# Reading a Helical Docking Site, One Mutation at a Time

The target is a plasmid stabilization protein from Pseudomonadota, possibly a single domain of it. Proteins with this name often belong to toxin–antitoxin systems.

Target sequence: MRLVQWSNDALDDLEKQIVHIAMDNATAARQVAKRIRETGDALKEFATGRPGRVSGTYEKSVNRLPYIIVYALNDGDTVLTILRVVHTARNWPEDDWPER

The site is mostly helical. It offers nonpolar side chains (Leu11, Leu14, Ile18, Val19, Ala22, Ala26), acidic ones (Asp12, Glu15, Asp24) and a basic stretch (Arg30, Lys34, Arg37). The binder is an 83-residue minibinder that meets this surface mainly with its helices.

Starting binder sequence: MSIKELIEELEEDGDDFEFFIMGAVFVKVVLRKRKKDGEDDESDEPVEKMEEIVREARRSSSGRFRIDRPAFIELARELLEKE

Predicted complex (target, then binder):
């Protein structure tokens, strides 16, 4: 079992995505936030993502929602850092990745 | 959607991470709606206090996003009374 951490960029991504929803539907916003958090937390037991588009990262799709969690593992796979939360219908952030 | 609905969702949150995220969302929604309504660009005292509560939870060394829920909800209800 590994420690899951949320980077500041990932928290900013998440907040931005949820604010967008909450302007129209508070209940939907809460449910989406919950699903994304649960998907990220589940990686503590099984890092089930695939190799990401950015070298050194992995990607895990949030089931039945248009979001992908981008993460990296430290040496020894004891800490998993969630780097970004990306909306699949929007542009992929090619040049705006957190440093490791 | 109304500020009242957001407060109701905050009161139903189950853990500190959920409350932390929705609390941060609440503040930004309030500020964005005020901007649309032509009110000033500055936050008032309750908003500033809520922003500090969220910022402190984000800086927690435990990574648990501890947040003072009673204080946050009291401040949020003050905003509802002004609205």
């Amino acid at each position: 079992m590994r420690l899951v951490q949320w980077s500041n960029d990932a928290l900013d991504d998440l907040e931005k995505q949820i604010v967008h929803i909450a302007m129209d539907n508070a209940t939907a916003a809460r449910q989406v936030a919950k699903r994304i958090r649960e998907t990220g937390d589940a990686l503590k037991e099984f890092a089930t993502g695939r190799p990401g588009r950015v070298s050194g990262t992995y990607e895990k799709s949030v089931n039945r929602l248009p979001y992908i969690i981008v993460y990296a593992l430290n040496d020894g796979d004891t800490v998993l850092t969630i780097l970004r939360v990306v909306h699949t219908a929007r542009n992929w952030p090619e040049d705006d990745w957190p440093e490791r | 959607m109304s500020i009242k609905e957001l407060i109701e969702e905050l009161e139903e949150d189950g853990d500190d991470f959920e409350f932390f995220i929705m609390g941060a969302v609440f503040v930004k929604v309030v500020l964005r709606k005020r901007k649309k309504d032509g009110e000033d660009d500055e936050s008032d005292e309750p908003v500033e206090k809520m922003e500090e509560i969220v910022r402190e939870a984000r800086r927690s060394s435990s990574g648990r996003f501890r947040i003072d829920r009673p204080a946050f909800i009291e401040l949020a209800r003050e905003l509802l009374e002004k609205e």

Every structure and every binding effect described here is a computer prediction, not a laboratory measurement. Each step tries two mutations on the baseline, the best design so far. Since they are made together, their separate effects usually can't be told apart.

## Step 1: G14E and M22D

What happens when two acids are placed near Arg30? In the binder, Met22 on helix 2 packs against the target's Ala29 and Arg30, while Gly14, in a loop, only grazes Arg30.

Result: The pair is predicted to be deleterious, so the baseline stays. Asp22 still meets Arg30 but loses Ala29, and Glu14 makes no lasting contact. A likely reason is that the short, charged Asp covers nonpolar surface less well than Met.

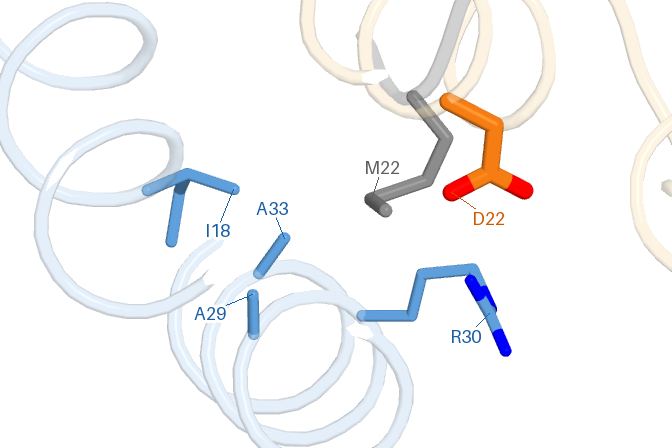
Close-up of M22D, with the old side chain in gray, the new one in orange and target residues Ile18, Ala29, Arg30 and Ala33 in blue. Dashes in these pictures mark polar contacts in a single prediction; the text goes by what most predictions agree on, which may be fewer bonds.

## Step 2: E9A and M22W

Can a large aromatic at 22 make up for a lost acid at 9? The binder's Glu9, on helix 1, packs on Ala26, Thr27 and Arg30, with a hydrogen bond to Thr27 and a salt bridge to Arg30. Met22 packs on Ala29 and Arg30.

Result: Predicted affinity decreases sharply, and the baseline is kept. The model no longer places the complex reliably, so there are no new contacts to read. Ala cannot replace Glu9's charge pairing, and Trp may be too bulky for Met22's place; either could contribute.

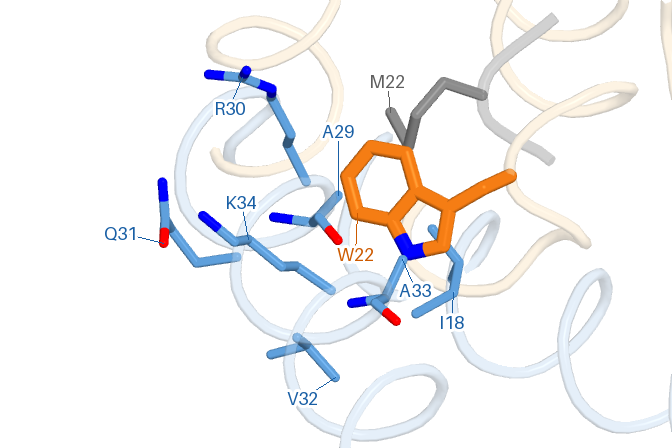
Close-up of M22W, laid onto the earlier design's pose, near target residues Ala29, Arg30 and Ala33.

## Step 3: V25F and R58H

How much change do two central contacts allow? Val25, on the binder's helix 2, packs on Ile18 and Val19. Arg58, on helix 3, packs on Leu11, forms a salt bridge with Asp12 and hydrogen-bonds to both the side chain and the backbone of Asn8.

Result: The modelled interaction gets much weaker, leaving the baseline unchanged. Again the complex has no dependable predicted position. His is shorter than Arg and often uncharged, so it may serve Asp12 poorly, but the larger Phe25 could equally be at fault.

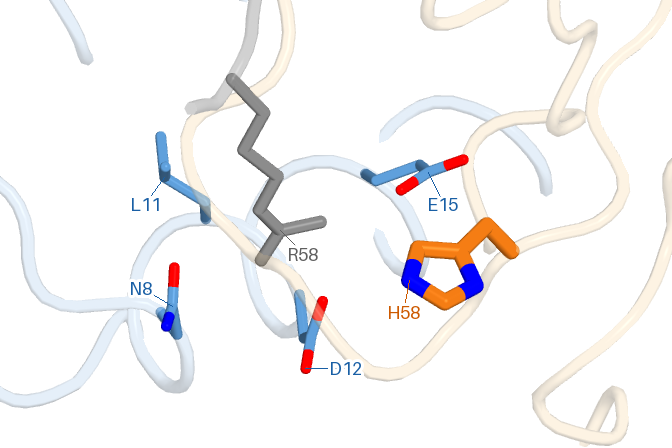
Close-up of R58H, laid onto the earlier design's pose, near target residues Asn8, Leu11 and Asp12.

## Step 4: K28R and S62G

Does it matter which basic residue faces Glu15? The binder's Lys28, on helix 2, packs on Glu15 and Val19 and forms a salt bridge with Glu15. Ser62 sits in a loop away from the target.

Result: This pair is predicted to be beneficial and becomes the new baseline. Arg28 keeps all of Lys28's contacts, as expected from its matching charge, and Gly62 still touches nothing. The contacts therefore don't explain the gain.

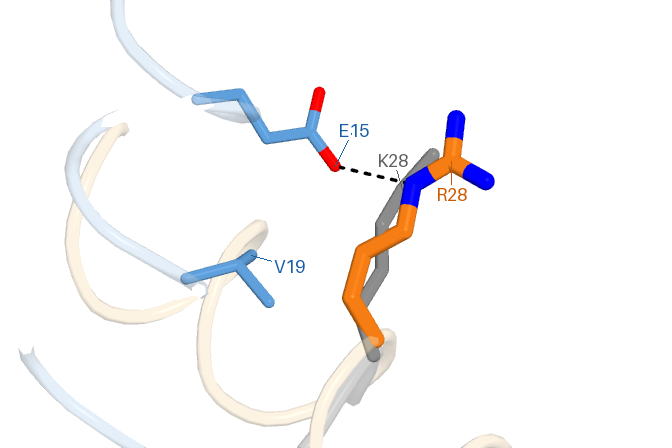
Close-up of K28R beside target residues Glu15 and Val19.

## Step 5: D13I and E18D

Can the binder rearrange how it meets the target's basic stretch? Asp13, in a loop, hydrogen-bonds to Arg30 through its backbone. Glu18, on helix 2, packs on Lys34 and forms salt bridges with Arg30 and Arg37.

Result: Predicted affinity increases, and both mutations are carried forward. Ile13 now packs on Arg30, while Asp18 keeps Lys34 and the Arg37 salt bridge but gives up the one to Arg30. Added nonpolar contact from Ile may help, though the pair can't be separated.

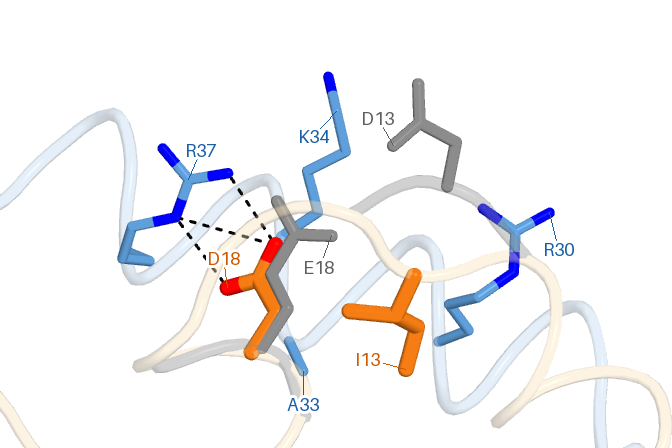
Close-up of D13I and E18D near target residues Arg30, Lys34 and Arg37.

## Step 6: D18E and V25Y

What if Glu returns at 18 while 25 becomes aromatic? In the baseline, Asp18 packs on Lys34 and pairs with Arg37; Val25 packs on Glu15, Ile18 and Val19.

Result: The modelled interaction becomes far weaker, and the baseline stands. The binder shifts on the target. Tyr25 now meets Ala22 and Met23 instead, and Glu18 has only slight contact with Arg30 and Lys34. Tyr's size may be what Val25's place cannot absorb.

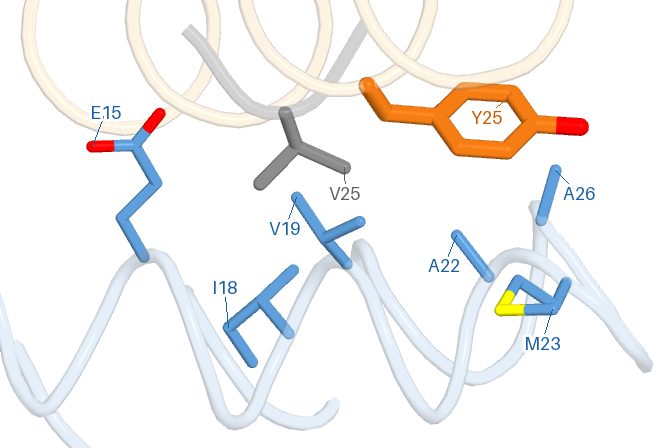
Close-up of V25Y near target residues Ile18, Val19, Ala22 and Met23.

## Step 7: V25Y and F65Y

Does Tyr25 fare differently beside another new Tyr? Val25 has the contacts just described, and the binder's Phe65, in a loop, packs on Leu11.

Result: The two together are predicted to be strongly deleterious, so nothing is carried forward. No reliable arrangement of the complex emerges. Tyr25 is again a bulky replacement for Val, while Tyr65 brings a polar group toward nonpolar Leu11; the blame can't be divided.

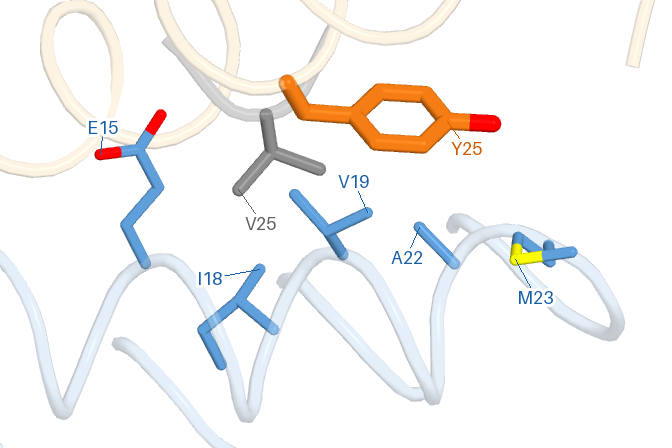
Close-up of V25Y near target residues Glu15, Ile18 and Val19.

## Step 8: L6T and F20L

Can two nonpolar contacts be trimmed? The binder's Leu6, on helix 1, packs on Ala26, and Phe20, on helix 2, packs on Leu11.

Result: Predicted affinity decreases, and the baseline remains. Thr6 has only a faint contact with Ala26 and Leu20 loses Leu11, although Met1 gains Ala22 and Ala26. Less nonpolar surface at the two positions is a plausible cause.

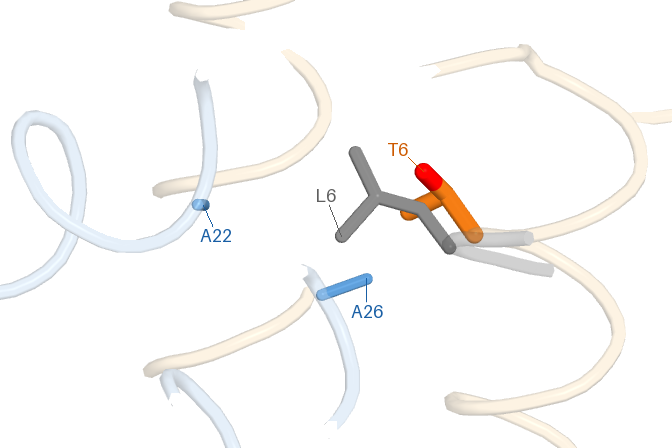
Close-up of L6T near target residues Ala22 and Ala26.

## Step 9: A24K and V25F

Could an extra positive charge near Glu15 support an aromatic next door? Ala24, on the binder's helix 2, packs on Glu15; Val25 packs on Glu15, Ile18 and Val19.

Result: The combination is predicted to be highly deleterious, and the baseline holds. Lys24 does gain a salt bridge with Glu15, but Phe25 exchanges Glu15 and Ile18 for Ala22, and Leu6 loses Ala26. Phe's bulk may disturb the fit by more than the new charge pair returns.

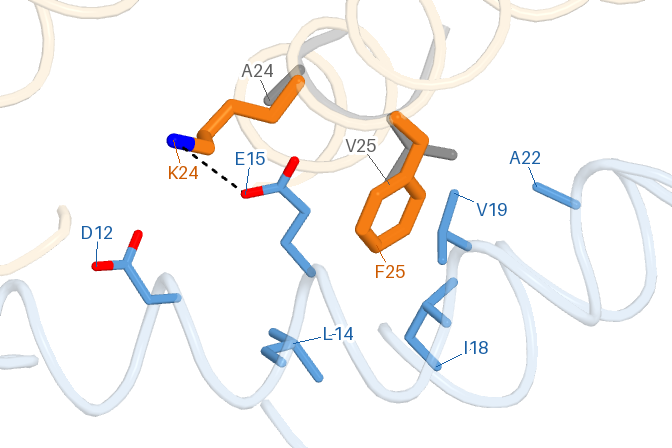
Close-up of A24K and V25F near target residues Glu15, Ile18, Val19 and Ala22.

## Step 10: M1S and D15F

Can an aromatic replace an acid beside Arg37? The binder's Asp15, in a loop, packs on Arg37 and forms a salt bridge with it. Met1, at the start of the chain, packs on Met23.

Result: The modelled interaction weakens greatly, so the baseline is retained. Phe15 makes only passing contact with Arg37, and Ser1 none with the target. A nonpolar ring is probably a poor partner for this charged residue, though losing Met1 may matter too.

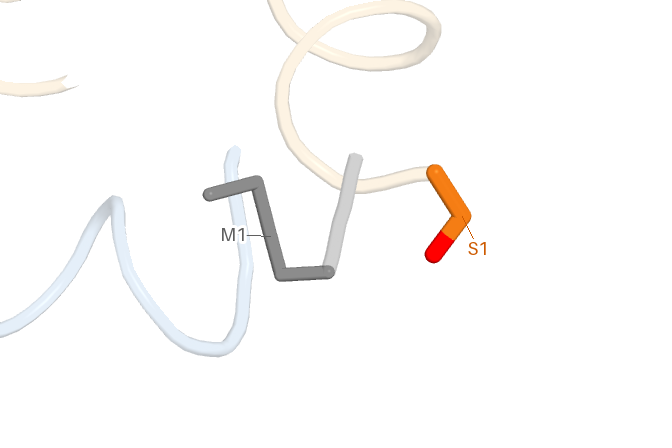
Close-up of M1S, with the old binder laid onto the new pose and no target residue near enough to draw.

## Step 11: S2P and K36E

Do changes outside the contact area matter? Neither Ser2, near the start of the binder, nor Lys36, on helix 2, has steady contact with the target.

Result: The pair is predicted to be neutral, and the baseline is unchanged. Pro2 remains free of the target and Glu36 only brushes Met23, while Met1 loses its contact there. With so little touched at either position, a small effect is unsurprising.

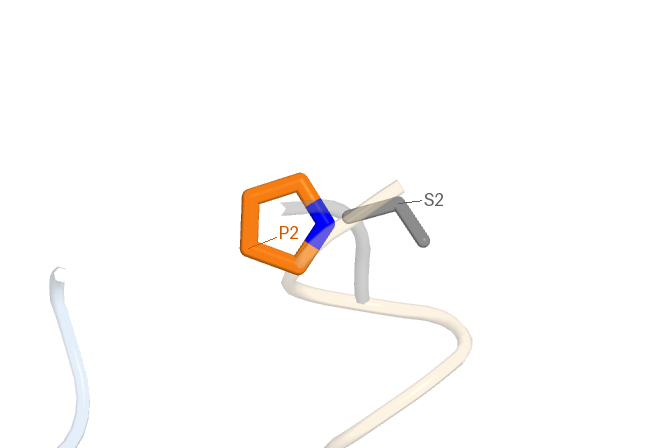
Close-up of S2P, with no target residue near enough to draw.

## Step 12: S2P and D15N

Is the negative charge at 15 needed? Asp15 packs on and forms a salt bridge with Arg37; Ser2 has no steady partner.

Result: Predicted affinity stays about level, and the baseline is not replaced. Asn15 still packs on Arg37 without the salt bridge, and Pro2 lightly touches Ala22 and Met23. A polar side chain of similar size seems to be enough here.

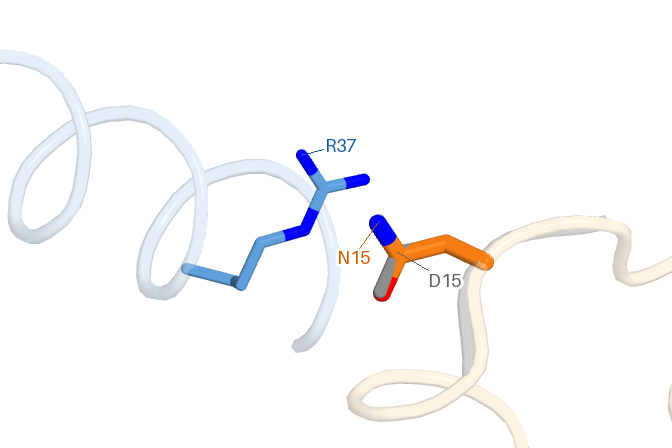
Close-up of D15N beside target residue Arg37.

## Step 13: E9D and D18E

What if the two acids swap lengths? Glu9 packs on Ala26, Thr27 and Arg30, hydrogen-bonding to Thr27 and pairing with Arg30. Asp18 packs on Lys34 and pairs with Arg37.

Result: A large drop in predicted affinity follows, and the baseline stays in place. Asp9 has only weak contact with its old partners, and Glu18 keeps Lys34 but not the Arg37 salt bridge. Asp's shorter side chain probably reaches too little at 9.

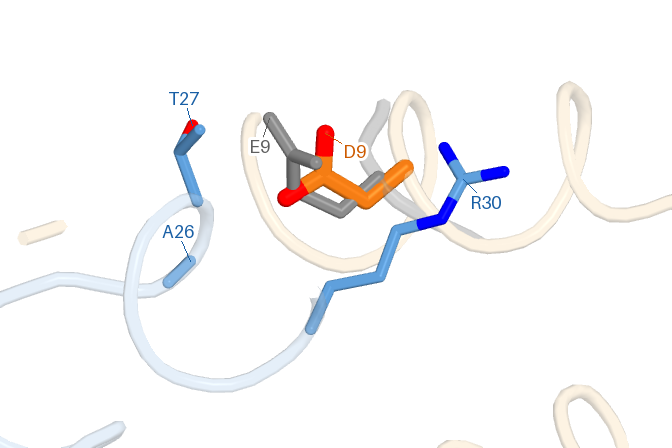
Close-up of E9D near target residues Ala26, Thr27 and Arg30.

## Step 14: D15N and V25A

Can Val25 become smaller? It packs on Glu15, Ile18 and Val19, while Asp15 packs on and pairs with Arg37.

Result: Together these are predicted to be neutral, so the baseline carries on. Ala25 keeps Ile18 and Val19 but loses Glu15, and Asn15 packs on and hydrogen-bonds to Arg37. Ala is small and nonpolar, which may let it fit without disturbance.

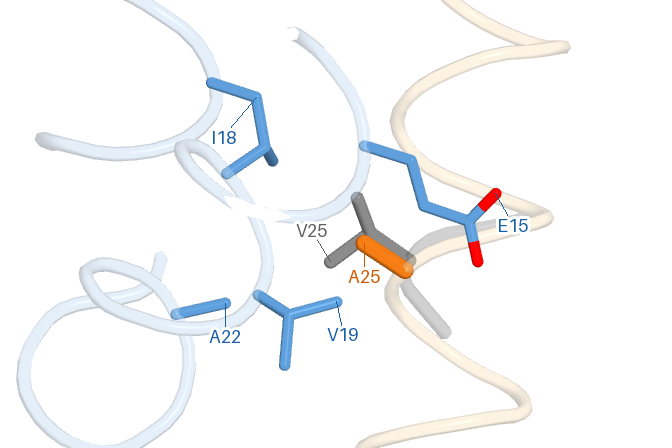
Close-up of V25A near target residues Glu15, Ile18 and Val19.

## Step 15: D40S and P46L

Do two more distant positions have any influence? Asp40, in a loop, and Pro46, on the binder's helix 3, both lack steady target contacts.

Result: The modelled interaction is essentially unchanged, as is the baseline. Neither Ser40 nor Leu46 reaches the target, which fits the flat outcome.

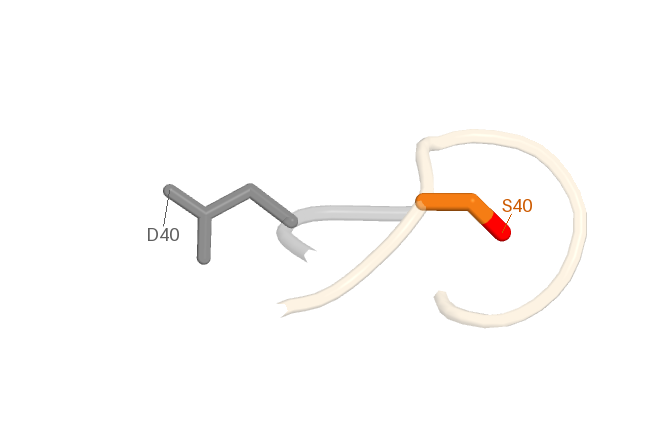
Close-up of D40S, with no target residue near enough to draw.

## Step 16: V25A and P46L

Does Ala25 behave the same with a different partner? Val25 packs on Glu15, Ile18 and Val19, and Pro46 is away from the target.

Result: No real change in affinity is predicted, and the baseline is kept. Ala25 again holds Ile18 and Val19 without Glu15. Ile21 gains Ile18, which may offset part of the loss.

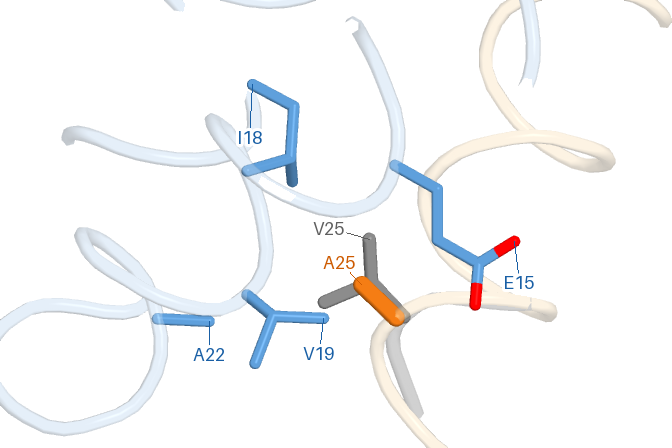
Close-up of V25A near target residues Ile18, Val19 and Ala22.

## Step 17: D18H and I21L

Can His stand in for the acid at 18? Asp18 packs on Lys34 and pairs with Arg37; Ile21, on the binder's helix 2, packs on Leu14.

Result: The change is predicted to be deleterious, leaving the baseline as it was. His18 packs on Arg30, Ala33 and Lys34 and hydrogen-bonds to Arg30's backbone, and Leu21 adds Ala33 to Leu14. Despite these gains, the loss of a negative charge among basic residues may be costly.

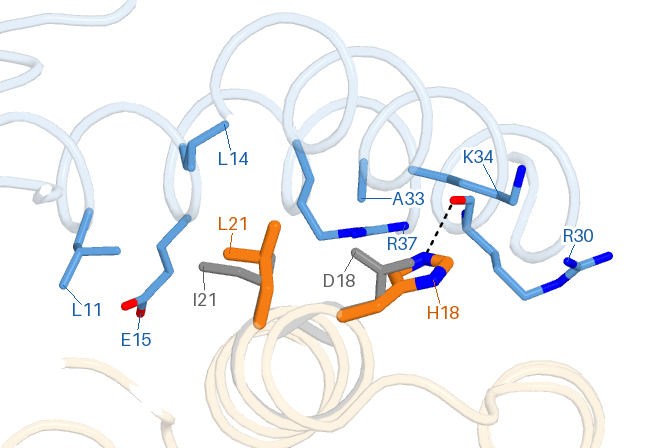
Close-up of D18H and I21L near target residues Leu14, Arg30, Ala33, Lys34 and Arg37.

## The final design

The best design overall is the baseline set in step 5, carrying K28R, S62G, D13I and E18D. It is predicted to bind better than the starting design.

Final binder sequence: MSIKELIEELEEIGDDFDFFIMGAVFVRVVLRKRKKDGEDDESDEPVEKMEEIVREARRSSGGRFRIDRPAFIELARELLEKE

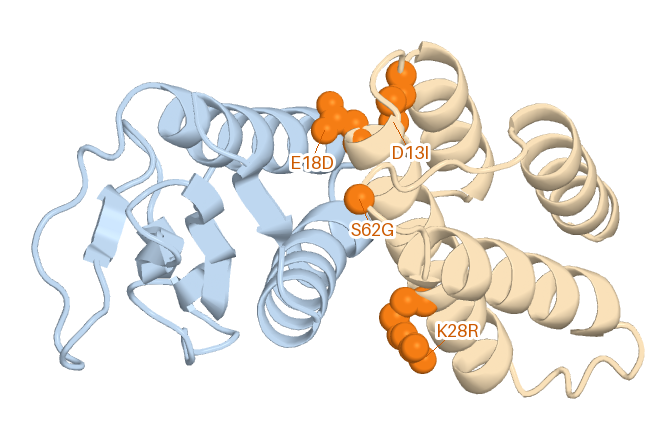
The whole final complex, with the target in pale blue, the binder in pale orange and the side chains changed from the start shown as orange spheres.

## What this target wants from a binder

The predictions favor acids facing the target's basic stretch. Glu9 serves Thr27 and Arg30, and both replacements, Ala and Asp, come with large losses, though always alongside another mutation. At 18, Asp is the best choice seen, with Glu and His both in weaker pairs. Position 15 is more forgiving: Asn is tolerated, while Phe appears in a much weaker pair.

Position 25 favors a small nonpolar side chain. Val and Ala look equivalent, whereas every pair containing Phe or Tyr does far worse. Around it, Leu6, Phe17, Phe20, Ile21 and Phe65 supply nonpolar contact, and Met22 looks better left alone than changed to Asp or Trp.

Basic side chains suit the target's acids: Arg28 faces Glu15, and Arg58 reaches Asp12 and Asn8. Ile13 accompanies a gain, but its own share is unknown.

What to avoid, then, is bulk at 25, lost acids at 9 and 18, and trimmed nonpolar contacts. Positions 2, 36, 40 and 46, away from the main contacts, tolerate the changes tried and offer little predicted gain.